# A minibinder at the surface of RfaH

The target was the transcriptional antiterminator RfaH from Aurantimonas endophytica.

Target sequence: MKGERRWFAVGTQPGRETVAAIHLQRQGFTCFLPMHVRTVRHAGRLSTQRGSFFPGYLFVALDLRTDRWRAVNGTVGVRHIVSAADRPVPIARGFVEKLQSTVDASGVIRLDIRRQKGDKLTLQYGPFAGMVGEWDRMEGAQRVRVLLNFLNGPVPVVVEAGSLL

Starting binder: STLREEMAILERLIERLNKLQDELRRLYMALMFEGLETEERRRRLERKVERKIEEISEVIEEIEEVVEKIKELMKQ

Computed backbone of the complex, before any changes:
């Protein structure tokens, strides 16, 4: 028996991509929700935000001949499968697969094509908080935390003498 | 001071990075459905994606350099 699974784009309610993905997965659908990390300015401070790379969309793998794909449109958080003339329109072959090759284990798209040394979680994501490799330097006694308050003049350095730079 | 200058540079680079990521997302959206674009337009968009990824990588390198400068200044 030959069925063809293709990827489809599913529109969600704004901000409900994760909710929709969870409910679709509970029904047995294979989903892909690419995330990204951005550094934004909030209340005068830089902070890291994790969000959907394609706001209002996620991807579902379906074989339209054998799967109960109409159930997708009735799922919590879902608006509808992207369709033309009442037929779901499949995504171009290879597009989702190529995008999947760019995500790390946490589902976040990595745009730096240089390899990670495993020990360094760095600025490649664009989040300010992780860019100094703090994960590697937080081993016990030696910690370097940099609190950066751009709006208050000189940035205070919170250090413990012998244990910091 | 120099620290304040480096922080201002970092903010501008972060804004640039965010803008580039938004541009990359729009390029991917245009490529998502093959049947909507001619082959010539698809190739142009694919080249734009490649250039955009290169621009992003360059900005990330600049951000890393500025972060190292900030770390050095904070040791003082």
């Amino acid at each position: 028996m030959k069925g063809e699974r293709r990827w489809f784009a599913v529109g969600t309610q704004p901000g409900r991509e994760t909710v929709a993905a969870i409910h679709l997965q509970r029904q047995g659908f294979t989903c892909f929700l690419p995330m990204h990390v951005r550094t934004v300015r909030h209340a005068g401070r830089l902070s890291t935000q994790r969000g959907s790379f394609f706001p209002g969309y996620l991807f579902v793998a379906l074989d339209l001949r054998t799967d109960r794909w109409r159930a997708v449109n009735g799922t919590v958080g879902v608006r509808h499968i992207v369709s033309a003339a009442d037929r779901p329109v499949p995504i171009a072959r290879g597009f989702v697969e190529k995008l999947q090759s760019t995500v790390d284990a946490s589902g976040v798209i990595r745009l730096d094509i240089r390899r990670q040394k495993g020990d360094k979680l760095t600025l490649q994501y664009g989040p300010f908080a992780g860019m100094v490799g703090e994960w590697d330097r937080m081993e016990g006694a030696q910690r370097v935390r940099v609190l950066l308050n751009f709006l208050n003049g000189p940035v205070p350095v919170v250090v413990e003498a012998g244990s910091l730079l | 001071s120099t620290l304040r200058e480096e922080m201002a540079i970092l903010e501008r680079l972060i804004e640039r990075l965010n803008k580039l990521q938004d541009e990359l997302r729009r390029l991917y959206m245009a490529l998502m459905f093959e049947g909507l674009e001619t082959e010539e337009r698809r190739r142009r968009l694919e080249r734009k994606v490649e250039r955009k990824i290169e621009e992003i990588s360059e900005v990330i390198e600049e951000i890393e350099e500025v972060v190292e400068k900030i770390k050095e200044l904070m040791k003082q």

All structures and binding outcomes described here were predicted by computation, and none was measured.

## The binder's helices and connecting loop

The starting design served as the current lead for M7Y/S57T. Binder M7, in the first helix, had no steady partner, while S57, in the second, grazed target L111. Due to these changes, the predicted interaction was undermined. No reliable pose emerged, and the sparse original contacts did not explain the loss.

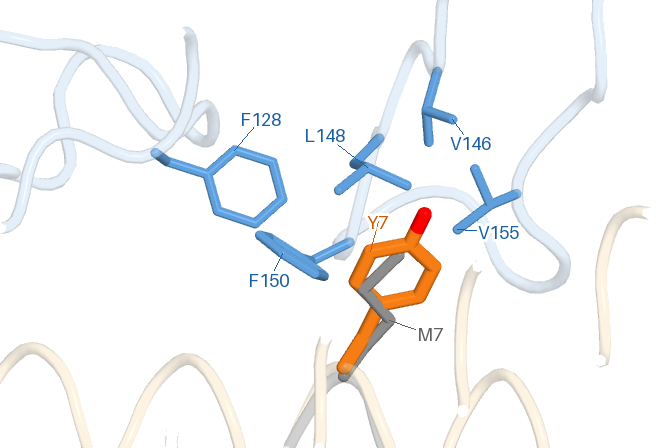
M7Y laid onto the earlier pose near target F128, L148 and F150, with the old side chain gray, the new one orange and target residues blue. The close-ups each come from a single predicted structure, whose polar contacts are dashed; some don't hold up in repeat predictions, and the text doesn't count them.

F33H/I53L/S57T changed the binder's loop residue F33, which rested against target V82, V89, P90 and I91, and two second-helix residues that brushed target L111. When it was applied, binding was expected to weaken sharply. The variant could not be placed with confidence. Histidine, being more polar than phenylalanine, may have suited the greasy patch poorly.

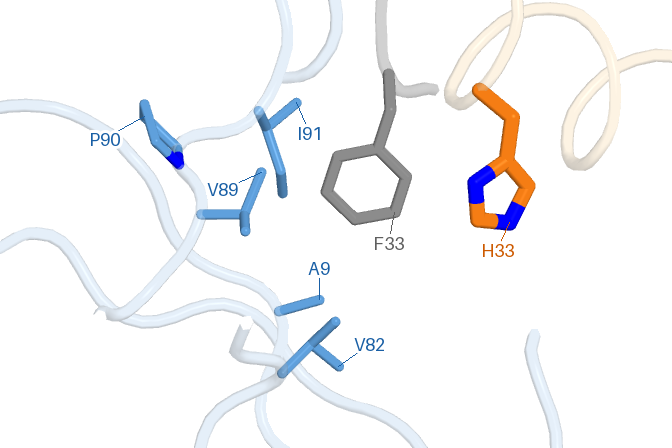
F33H laid onto the earlier pose among target V82, V89, P90 and I91.

In Q21E/Y28Q/I63M, binder Y28 had lain against target F53, F54 and F95. Binder Q21 had skimmed target V37, R38 and F53, and binder I63 had no steady contact. The predicted effect on binding was strongly negative, leaving no dependable pose. Removing a ring from an aromatic cluster was a plausible cause, though that change was not isolated.

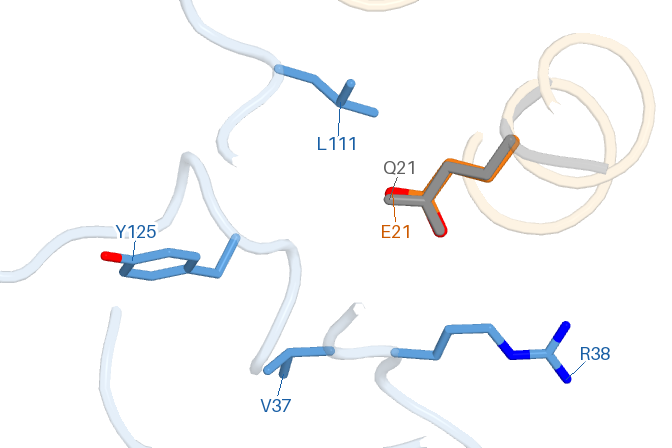
Q21E laid onto the earlier pose near target V37, R38 and L111.

L3R/L10R/L31F replaced three leucines of the binder's first helix: L3 had no steady partner, L10 grazed target M131, and L31 grazed target A92 and F95. The expected effect on affinity was severely detrimental. With the pose uncertain, the cost of added charge could not be separated from that of added bulk.

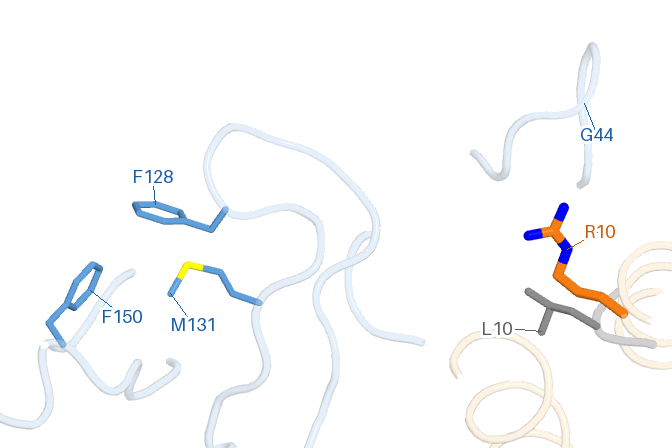
L10R with target G44, F128, M131 and F150.

L3F/F33I/I63V altered the binder's loop contact with target V82 and V89 to I91, plus two positions lacking steady contacts. Relative to the current lead, predicted affinity decreased, and no trustworthy pose was found. Isoleucine is nonpolar too, so the flat ring's shape may have mattered, although the other changes could have contributed.

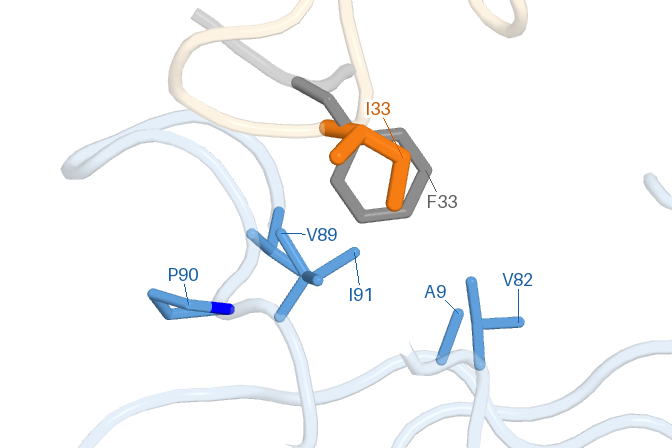
F33I with target A9, V82, V89, P90 and I91.

F33H/E61R paired histidine at the same nonpolar patch with a charge reversal at binder E61, a second-helix residue without a steady partner. Modelled binding afterwards was greatly reduced. The pose was again unresolved, and the recurring histidine was the likelier cause.

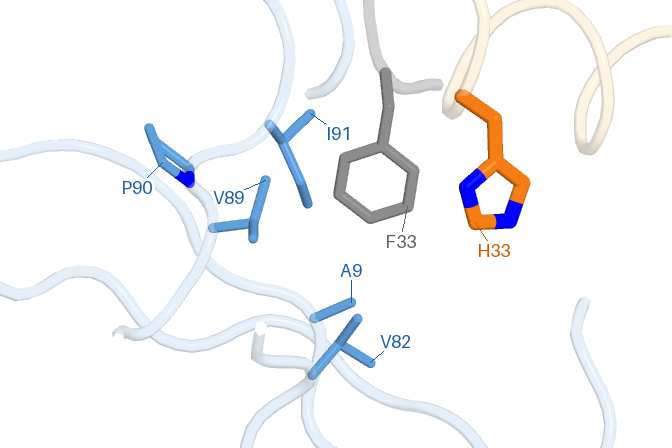
F33H overlaid on the earlier pose beside target V82, V89 and I91.

## Target R38 and the nonpolar patch at V89

In L17A/D22N/E61K, only binder D22, in the first helix, had held a steady contact, a salt bridge to target R38. Due to these changes, the computed interaction was weakened. The pose shifted, none of the new residues engaged the target steadily, and binder R25 no longer sat near the like charge of target R38. Losing the bridge may have outweighed that relief.

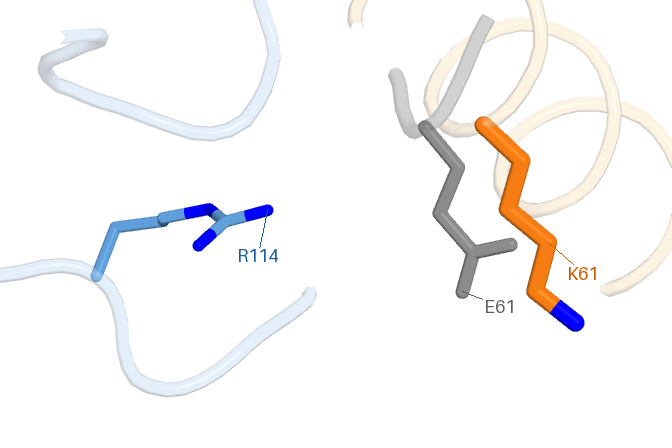
E61K with target R114.

F33H/S57T changed the binder ring lying against target V89 and its neighbors, along with the serine grazing target L111. With both applied, binding was predicted to weaken greatly. No reliable pose remained, again suggesting a need for nonpolar packing at the loop, though S57T was never tested alone.

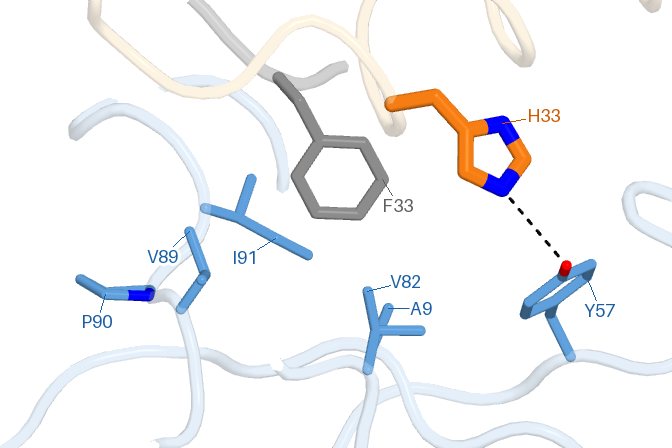
F33H with target Y57, V82, V89, P90 and I91.

D22E/I56W/I63D lengthened the binder acid that bridged to target R38, enlarged the second-helix residue resting on target L111, and put a charge at the unengaged binder position 63. The predicted effect on binding was negative. In the shifted pose, none of the three held a steady contact. Keeping the negative charge had not preserved the bridge, perhaps because glutamate's reach or tryptophan's bulk disturbed the fit.

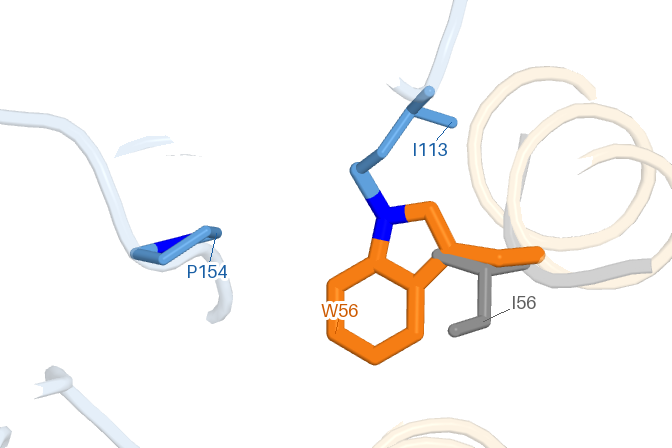
I56W near target I113 and P154, with the old binder laid onto the new pose.

F33H/V59T combined the loop change at the target's V89 patch with one at binder V59, which had no steady contact. The expected effect on affinity was heavily detrimental, and the pose was uncertain. Similar losses with different companions increasingly implicated F33H.

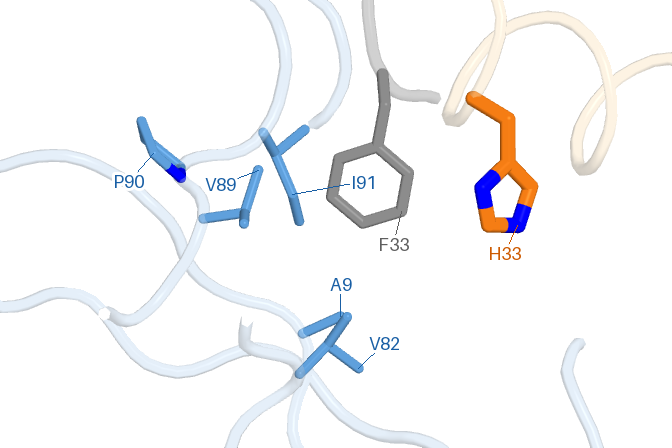
F33H superimposed on the earlier pose with target A9, V82, V89 and I91.

## The aromatic cluster and the edges of the interface

Q21T/Y28L changed the binder glutamine that skimmed target V37, R38 and F53, and the tyrosine set against target F53, F54 and F95. Predicted affinity was roughly maintained, and the current lead was kept. In a shifted pose, binder T21 settled against target F53, binder L28 retained the tyrosine's partners, and binder F33 exchanged target P90 for A9. A ring at position 28 thus seemed dispensable, at least alongside T21, if the side chain stayed hydrophobic.

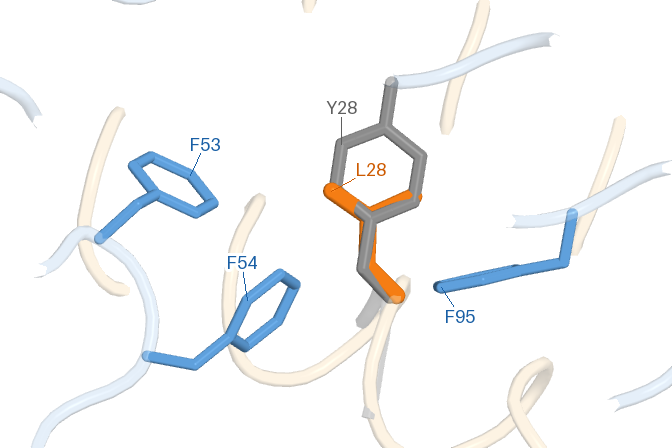
Y28L with target F53, F54 and F95.

L3I/E61R changed one residue in each binder helix, neither in steady contact with the target. Modelled binding afterwards was improved, and this variant became the current lead. Neither new side chain found a steady partner, but the pose shifted and binder E34 gained a hydrogen bond to the backbone of target R93. The benefit was probably indirect and could not be assigned to either change.

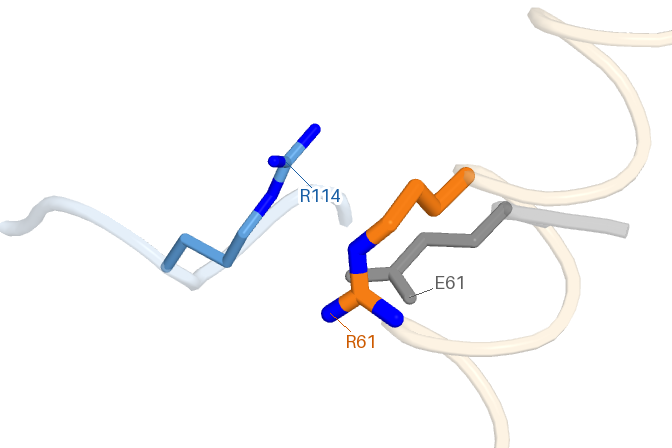
E61R with target R114.

L20I/Y28W/F33H was made on this new background. Binder L20 had no steady partner, Y28 lay against target F53, F54, F95 and L99, and binder F33 still covered the nonpolar patch. Due to these changes, the predicted interaction was undermined. The binder took a different pose, with W28 against target A9, F54, Y57, F59 and F95, its H33 merely grazing target Y57, and its I20 unengaged. Loss of the loop's anchor probably allowed the rearrangement.

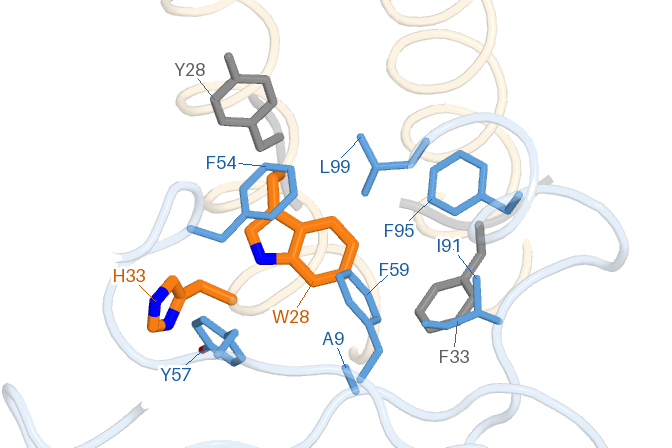
Y28W and F33H with target A9, F54, Y57, F59 and F95.

M7Y/S57T was then applied to the current lead, in which binder M7 brushed target L46 and binder S57 brushed target L111 and I113. Contact with the target was expected to weaken. Neither replacement held a steady contact, and the bond from binder E34 to target R93 disappeared. The pair had now been unfavorable on both backgrounds, possibly by altering how the helices were seated.

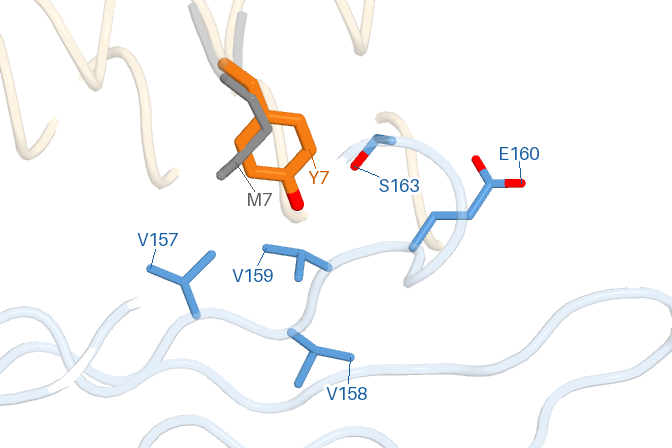
M7Y near target V157, V159 and E160, with the old binder laid onto the new pose.

E11V/Q21T/Y28W ran along the binder's first helix. E11 had formed a salt bridge with target R41 and leaned on target L46. Binder Q21 had lightly touched target H36 to R38 and F53, and binder Y28 had occupied the aromatic cluster. The predicted effect on binding was positive, making this variant the current lead. Binder V11 rested against target R41, binder T21 against target F53, and binder W28 against target F53, F54, F95 and L99. With the loop's phenylalanine retained, a broader ring and closer threonine packing may have outweighed the lost salt bridge, though no change was isolated.

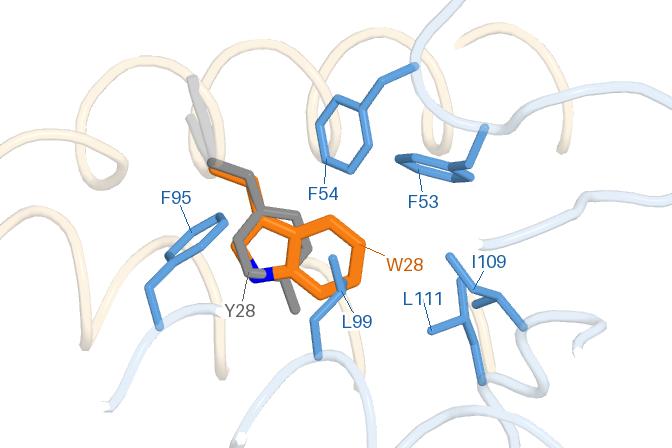
Y28W with target F53, F54, F95 and L99.

## The interface as a whole

The best design carried L3I/E11V/Q21T/Y28W/E61R. Its interface was modelled with confidence, and its predicted binding was far better than the starting design's.

Final binder: STIREEMAILVRLIERLNKLTDELRRLWMALMFEGLETEERRRRLERKVERKIEEISEVIREIEEVVEKIKELMKQ

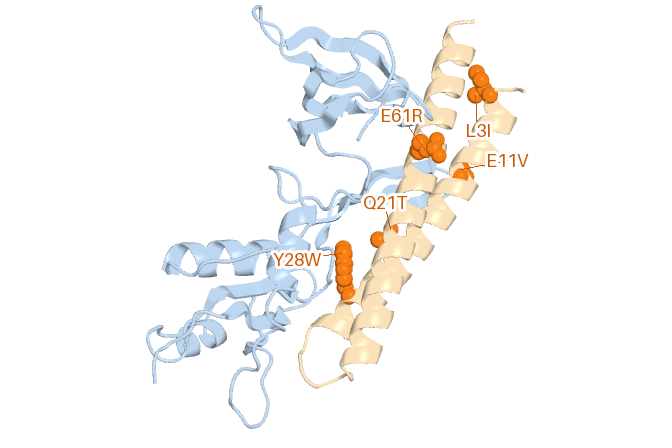
The final complex, with the target pale blue, the binder pale orange and side chains differing from the start as orange spheres.

The predictions favored a hydrophobic center. Binder W28 lay on the target's aromatic cluster, with T21, M29 and L31 packing nearby, while binder M32 met target F54, F59, I91 and F95 and made a backbone hydrogen bond with target A92. At binder position 33, phenylalanine was preferred against target V89, P90 and I91. Aliphatic binder residues L24 and I56 covered target L111.

Around that center, the favored design kept the binder's short acid D22 paired with target R38, its N18 hydrogen-bonded to target R38 and T39, and its E34 bonded to the backbone of target R93. The salt bridge to target R41 appeared expendable. The predictions argued most consistently against histidine at binder position 33. Less certainly, because the changes came in groups, they also disfavored isoleucine there, glutamine at 28, replacement of D22, tryptophan at 56, and the combinations M7Y/S57T and L3R/L10R/L31F.